Substitutions in a minibinder for a Paenibacillus DUF1801 protein

The target is a DUF1801 domain-containing protein from Paenibacillus, possibly a single domain of it.

Target sequence: MHEAVAEYVGNLKPHHKRAVLLLRELVLERLPHAEEGFGHGFPLYRLRREPVVGIAHRKKGLMLYIMRPELVASYSDRLAGQLDGKSCICLKRAGKPLRDDLFPVIEEMLLAL

Starting binder: NFEGLSPEEKAKRFPPEYYLLMAAKLRRLLAKAKASGGADKEKAIAKYEAQLKAMEEAMKEMQ

The predicted pose of the binder on its target:
Amino acid sequence: MHEAVAEYVGNLKPHHKRAVLLLRELVLERLPHAEEGFGHGFPLYRLRREPVVGIAHRKKGLMLYIMRPELVASYSDRLAGQLDGKSCICLKRAGKPLRDDLFPVIEEMLLAL
Amino acid sequence: NFEGLSPEEKAKRFPPEYYLLMAAKLRRLLAKAKASGGADKEKAIAKYEAQLKAMEEAMKEMQ
């Protein structure tokens, strides 16, 4: 684990830390060659030196960034209600039910990176 | 975090995203177990199915 990522998760409340670490695990299983770093105030993952994924705990909730806006746009119908901007996927929207079909869509996107 | 809580109390106090992500992990483990020829395949499948059902029920409570 990158030193800045370890510091970032170490400063989270324990239950948020568990969710961030679990998301990190699932992302890295799909992107085993991603280079872990830190940027924009959160864990940041690069393929071929380009940022492709970010993992951020925000006030709004746990966010997954997929830093290919054209790819995210091509999944917009299947991500409907979960997008916050062009690259940010909110895993849980306040006042809305959890979508247990969301992560299979995310995994397809990760495999397309 | 609420250390010392029962498993039931901890399940109610994890953030909603945790249950979504754990269900995703369990579905992957289940698919792997079904594809494998391991001697304990059926035990692994039954365990992951039970755990997955528990996560799905917890997610329904987080409407």
């Amino acid at each position: 684990m990158h030193e800045a990522v370890a510091e970032y998760v170490g400063n989270l409340k324990p239950h948020h830390k568990r969710a961030v670490l679990l998301l990190r695990e699932l992302v890295l299983e799909r992107l085993p060659h991603a280079e872990e770093g830190f940027g924009h105030g959160f864990p940041l993952y690069r393929l071929r030196r380009e940022p492709v994924v970010g993992i951020a705990h925000r006030k709004k909730g746990l966010m997954l960034y997929i830093m290919r806006p054209e790819l995210v746009a091509s999944y917009s119908d299947r991500l409907a209600g979960q997008l916050d901007g062009k690259s940010c996927i909110c895993l849980k929207r306040a006042g809305k039910p959890l979508r247990d079909d969301l992560f299979p869509v995310i995994e397809e996107m990760l495999l397309a990176l | 975090n609420f250390e010392g809580l029962s498993p039931e109390e901890k399940a109610k106090r994890f953030p909603p995203e945790y249950y979504l992500l754990m269900a995703a992990k369990l579905r992957r483990l289940l698919a792997k177990a079904k594809a494998s020829g391991g001697a304990d395949k059926e035990k692994a499948i039954a365990k992951y199915e039970a755990q997955l059902k528990a996560m799905e029920e917890a997610m329904k409570e987080m409407q």

All structures and outcomes here are computed rather than measured, with each effect drawn from comparing how a prediction model scores the interfaces.

What does Glu17Lys do to the starting binder, which serves as the baseline?

Prediction: It scores far below the baseline. Glu17, in the binder's second helix, hydrogen-bonds to the backbone of target Leu62 and lies against Leu62, Leu91 and Lys92. The lysine variant cannot be placed reliably on the target. Lysine cannot accept a hydrogen bond and would bring positive charge close to Lys92, and either could matter. Glu17 stays.

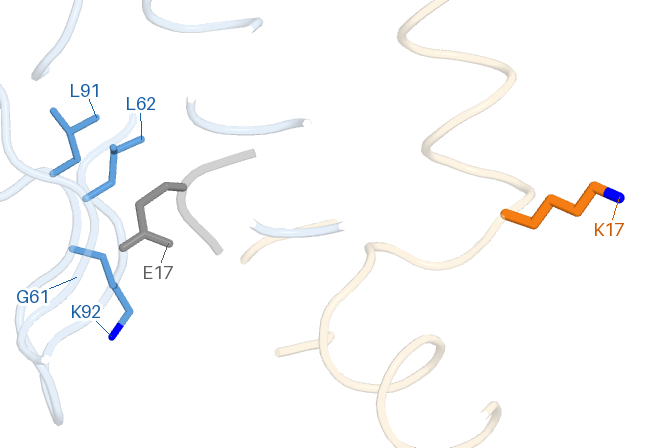
Glu17Lys overlaid on the earlier pose near target Leu62, Leu91 and Lys92, with the old side chain gray, the new one orange and target residues blue. Only one of the repeated predictions is pictured each time, with dashes for its possible hydrogen bonds; the text follows the consensus of the predictions, so the two can differ.

How does Leu20Asn fare, one turn along the same helix?

Prediction: The variant falls far below the baseline. Binder Leu20 rests against target Asp100, while the asparagine version has no dependable docked position. That contact alone explains little, but a small polar side chain probably covers this surface less well, and asparagine is also a poorer helix former. Leucine is retained.

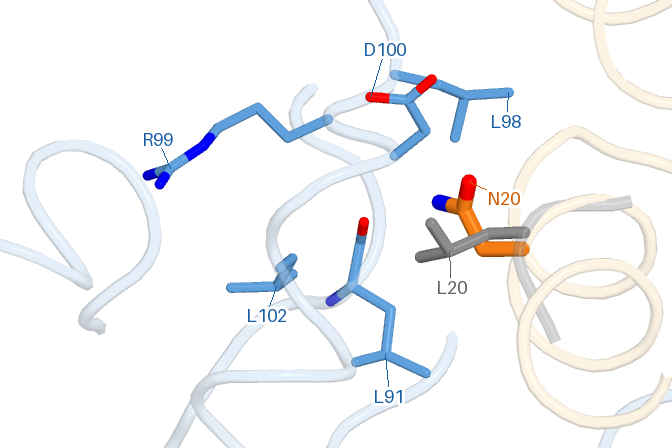
Leu20Asn superimposed on the earlier pose, beside target Leu98, Arg99 and Asp100.

What happens with Glu17Leu?

Prediction: This scores far below the baseline. Leucine still touches target Leu62 and Leu91, but loses the backbone hydrogen bond and the contact with Lys92. Other contacts shuffle: binder Leu20 reaches target Phe103, for example, while binder Pro16 leaves Lys92. Nonpolar contact seems a poor replacement for glutamate's polar anchor, and the baseline is unchanged.

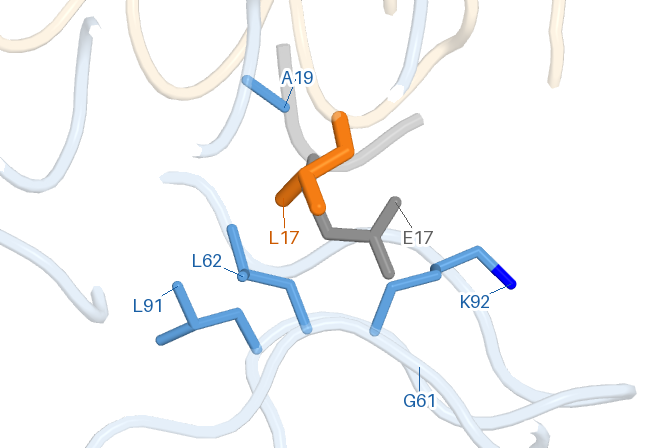
Glu17Leu with target Leu62, Leu91 and Lys92.

What about Met59Ile, in the binder's third helix?

Prediction: It scores above the baseline. Methionine touches target Leu98 and Asp100, whereas isoleucine touches only Leu98. Binder Leu20 now meets Leu98 too, and binder Phe14 and Pro15 pick up target His15 and His16, respectively, although binder Tyr18 and Leu21 lose touch with target Ala19 and Leu26. The shorter, branched side chain may let the binder settle more comfortably around Leu98. Met59Ile joins the baseline.

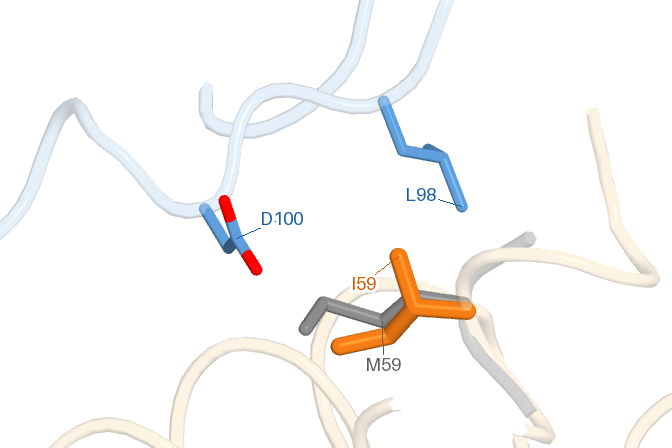
Met59Ile next to target Leu98 and Asp100.

Does Ala58Val, at the neighboring position, make a difference?

Prediction: The result is a score above the baseline. Neither alanine nor valine makes consistent contact with the target, yet binder Glu17 gains a salt bridge to target Lys92. The effect is presumably indirect, perhaps a change in how the binder's helices fit together. The baseline now carries Ala58Val/Met59Ile.

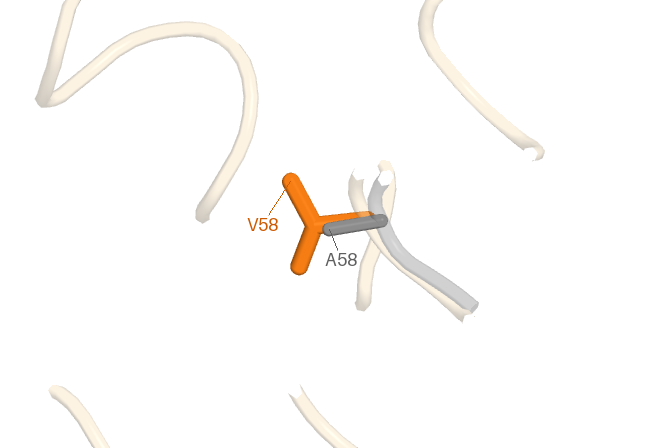
Ala58Val, with no target residue near enough to draw.

How does the design respond to Phe14Leu, in the loop before the second helix?

Prediction: It scores below the baseline. Leucine touches target His15 and Arg18 just as phenylalanine does, but the salt bridge from binder Glu17 to target Lys92 disappears. A flat aromatic ring suits histidine and arginine neighbors and may steady this end of the binder better. Phe14 stays.

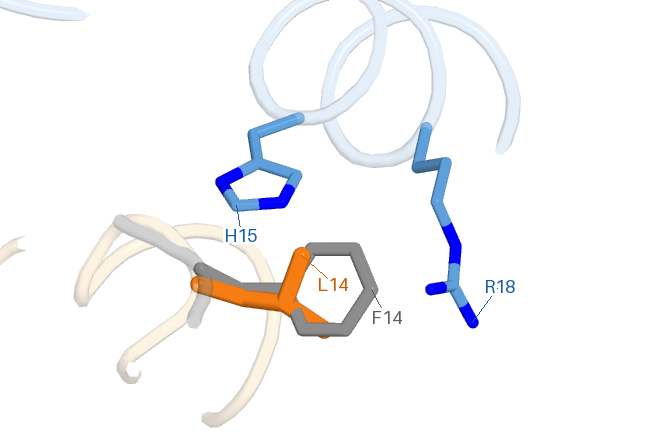
Phe14Leu alongside target His15 and Arg18.

What comes of Ala33Val, farther along the second helix?

Prediction: The variant scores about level with the baseline. Neither side chain engages the target consistently, so the extra bulk seems to have little to act on. The substitution is not carried forward.

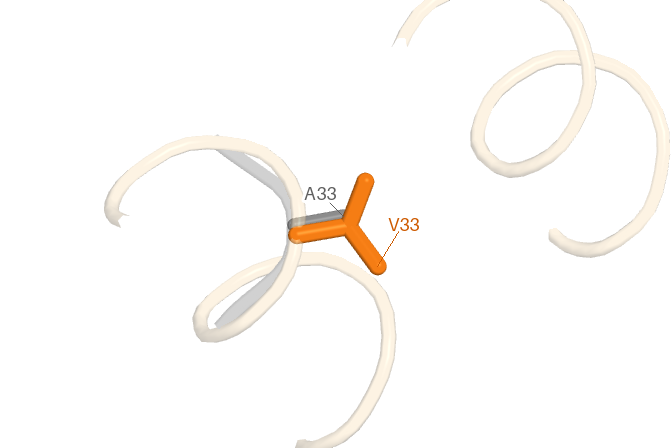
Ala33Val, without any target residue in drawing range.

How does Glu17Leu behave now that Val58 and Ile59 are present?

Prediction: Its score is far below the baseline. Leucine touches target Leu62, Leu91 and Lys92 and adds Phe103, but it can form neither the backbone hydrogen bond nor the salt bridge. Nearby, binder Pro16 loses target Lys92 and binder Leu21 loses target Leu91. As in the starting design, the polar interactions appear to be worth more than hydrophobic contact, so glutamate remains.

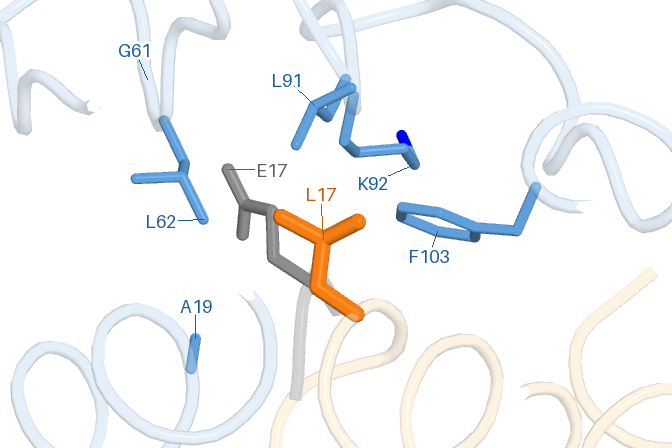
Glu17Leu among target Leu62, Leu91, Lys92 and Phe103.

And Glu17Ile, which branches closer to the backbone?

Prediction: This too lands far below the baseline. Isoleucine meets target Leu91, Lys92 and Phe103, but loses Leu62 entirely, along with the salt bridge. Binder Tyr18 also parts from target Arg18. A different nonpolar shape does not appear to make up for the missing carboxylate, and the baseline holds.

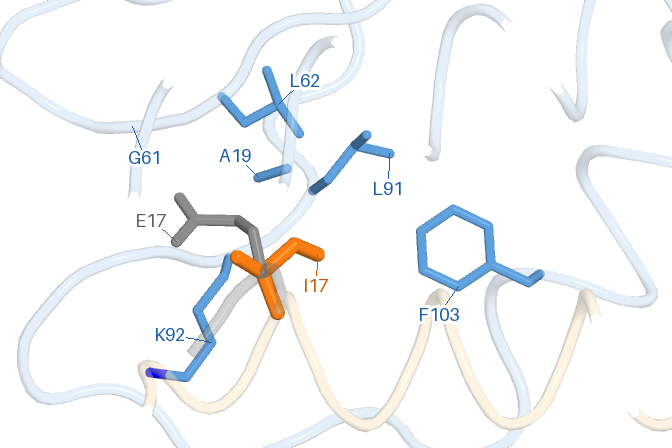
Glu17Ile surrounded by target Leu62, Leu91, Lys92 and Phe103.

What is the effect of Tyr18Leu, in the binder's second helix?

Prediction: The score drops below the baseline. Tyrosine lies against target Arg18 and Leu22. Leucine keeps Arg18 but trades Leu22 for His15 and Ala19. Binder Met22 also loses target Leu22, and binder Phe14 loses target Arg18. The ring may be what lets this side chain span the two target residues and support its neighbors. Tyr18 is kept.

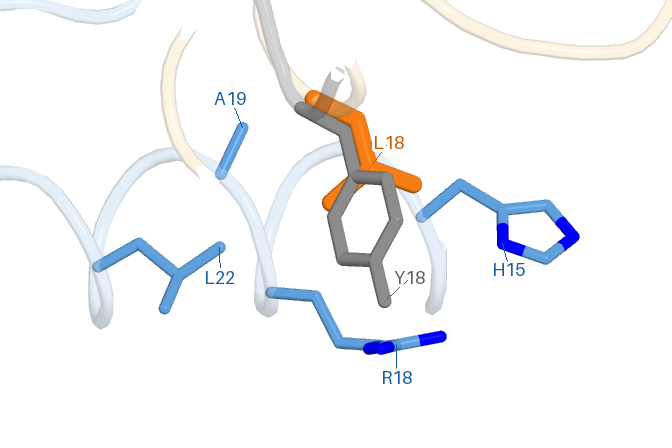
Tyr18Leu facing target His15, Arg18, Ala19 and Leu22.

What does the charge reversal Arg28Glu do?

Prediction: It puts the design far below the baseline. From the second helix, binder Arg28 touches target Leu26 and forms salt bridges with Glu29 and Glu107, though it also sits near the positive Arg30. With glutamate, the model finds no convincing arrangement of the complex. Repulsion from the target's glutamates probably outweighs any attraction to Arg30, and arginine stays.

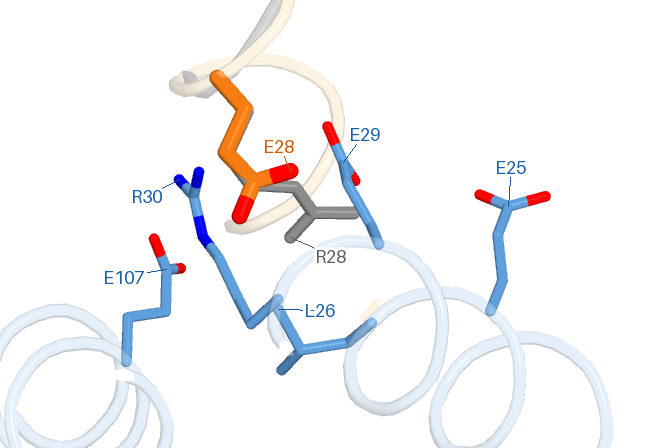
Arg28Glu laid over the earlier pose, near target Leu26, Glu29, Arg30 and Glu107.

How does Leu21Phe turn out, in the middle of the binding face?

Prediction: The variant scores far below the baseline. Binder Leu21 sits in a hydrophobic pocket formed by target Ala19, Leu22, Leu23, Leu91 and Phe103. The phenylalanine version cannot be docked with any certainty. Its chemistry suits the pocket, so the likely problem is that the rigid ring is too large or awkwardly shaped. Leu21 remains.

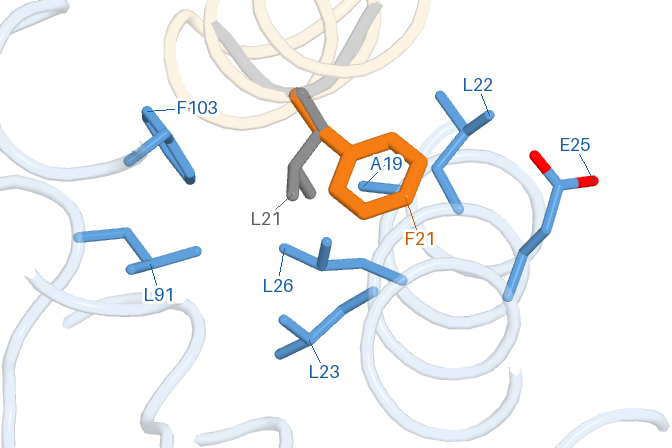
Leu21Phe placed on the earlier pose amid target Ala19, Leu22, Leu23, Leu91 and Phe103.

What if the binder takes Tyr18Phe, removing a hydroxyl group?

Prediction: The two designs score about the same. Phenylalanine keeps tyrosine's contacts with target Arg18 and Leu22. Together with the leucine trial, this suggests that the ring matters and the hydroxyl adds little. The baseline keeps tyrosine.

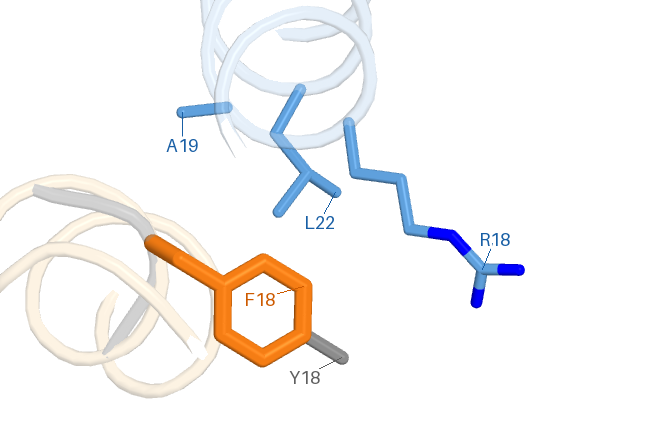
Tyr18Phe beside target Arg18, Ala19 and Leu22.

Does Gln63Asn, at the binder's C terminus, change anything?

Prediction: It scores roughly even with the baseline. Both amide side chains touch target Pro97 and Leu98, and both residues hydrogen-bond to the Leu98 backbone. The chain end may be flexible enough to absorb the difference in length. Gln63 is left in place.

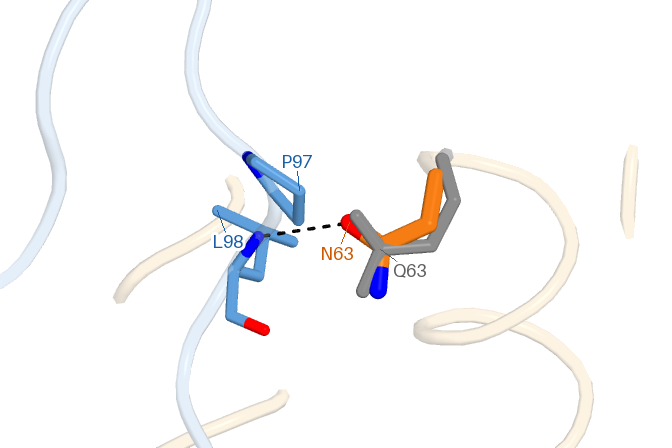
Gln63Asn with target Pro97 and Leu98.

How does a small polar residue do in Glu17Ser?

Prediction: The score falls far below the baseline. Glutamate's links to the target's Leu62 backbone and Lys92 give way to a complex too uncertain to interpret. Serine can form hydrogen bonds, but it is uncharged and probably too short to reach the same partners. Polarity alone seems insufficient, so Glu17 is retained.

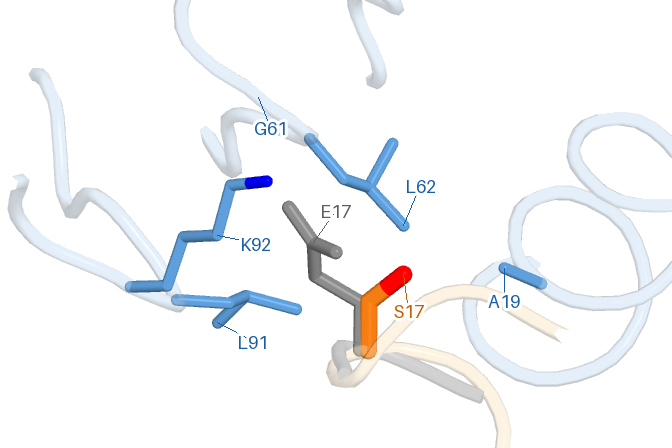
Glu17Ser overlaid on the earlier pose, near target Leu62, Leu91 and Lys92.

What follows from Lys25Arg, in the binder's second helix?

Prediction: The variant scores on a par with the baseline. Binder Lys25 lies against target Glu25 and forms a salt bridge with it. Arginine keeps the bridge without the close packing, which suggests that either positive side chain will serve. Lysine stays.

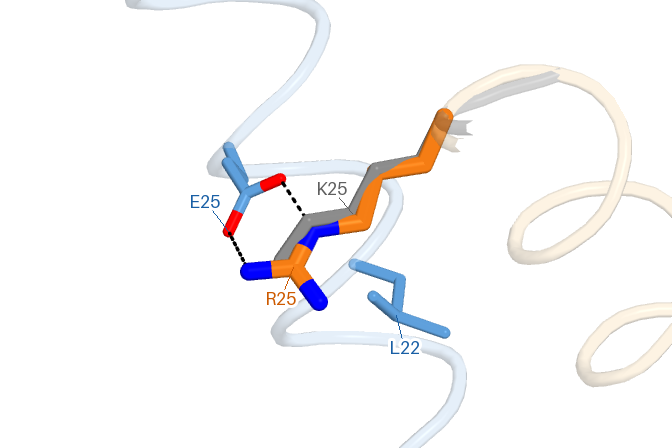
Lys25Arg near target Leu22 and Glu25.

What about Pro16Leu, at the start of that helix?

Prediction: It comes in far below the baseline. Binder Pro16 nestles against target Lys92 and Leu98, while the leucine variant has no well-defined position on the target. Proline is compact and often favorable at the start of a helix, so leucine may crowd the site or loosen the backbone next to binder Glu17. Proline is kept.

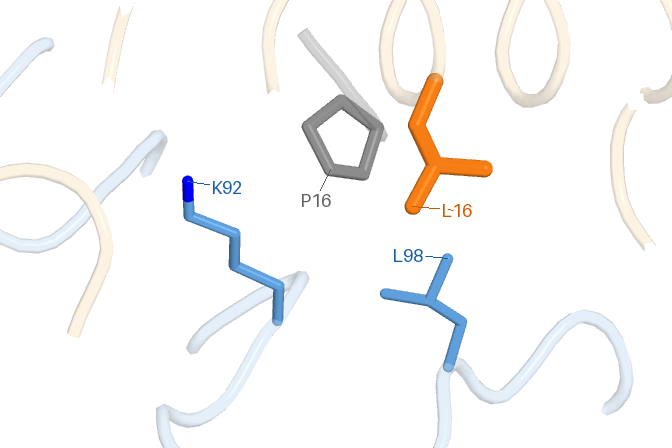
Pro16Leu superimposed on the earlier pose, with target Lys92 and Leu98.

How does a larger ring fare in Tyr18Trp?

Prediction: This scores below the baseline. Tryptophan keeps target Arg18 and Leu22 and adds Ala19, but binder Phe14 and Pro15 lose their respective contacts with target His15 and His16. The bulkier ring may nudge the binder's loop away from the target. Tyr18 stays.

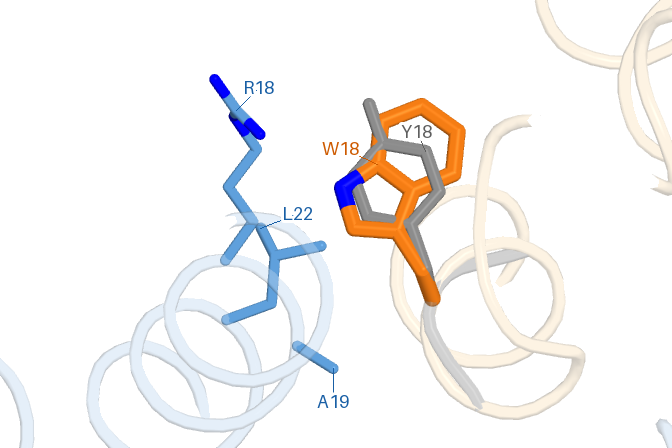
Tyr18Trp against target Arg18, Ala19 and Leu22.

The best design overall is Ala58Val/Met59Ile, which scores far above the starting binder and has a confidently predicted interface.

Final binder: NFEGLSPEEKAKRFPPEYYLLMAAKLRRLLAKAKASGGADKEKAIAKYEAQLKAMEEVIKEMQ

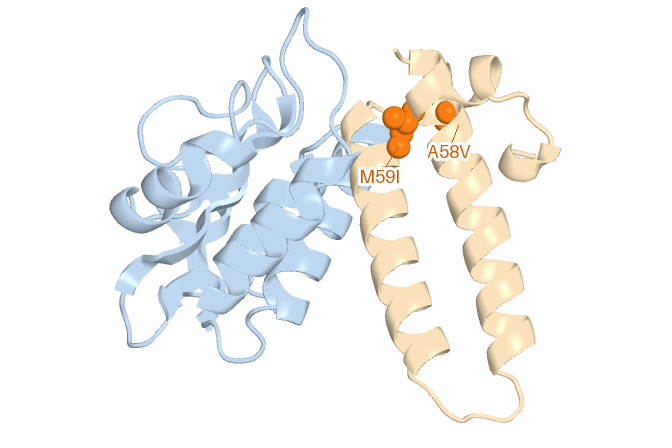
The whole final complex, with the target pale blue, the binder pale orange, and the substituted side chains Val58 and Ile59 as orange spheres.

For this target, the predictions favor a binder whose second helix combines a polar anchor with closely fitted hydrophobic residues. The anchor is Glu17, which reaches the target's Leu62 backbone and Lys92. Lysine, leucine, isoleucine and serine all score far below it. Leucine suits binder position 21, in the pocket lined by target Leu22, Leu23, Leu91 and Phe103, and position 20, against target Leu98, Asp100 and Phe103. Proline is preferred at 16.

Around that core, the predictions favor phenylalanine at binder position 14 and tyrosine or phenylalanine at 18, both by target Arg18. Positive charge suits the target's acidic patch, with binder Arg28 facing Glu29 and Glu107, and lysine or arginine at 25 facing Glu25. In the binder's third helix, isoleucine at 59 is favored against target Leu98, and valine at 58 seems to help indirectly. Positions 33 and 63 tolerate the conservative changes tried.

The changes to avoid, by these predictions, are removing the carboxylate at 17, making 28 acidic, putting asparagine at 20 or phenylalanine at 21, using leucine at 14, 16 or 18, and enlarging the ring at 18 to tryptophan.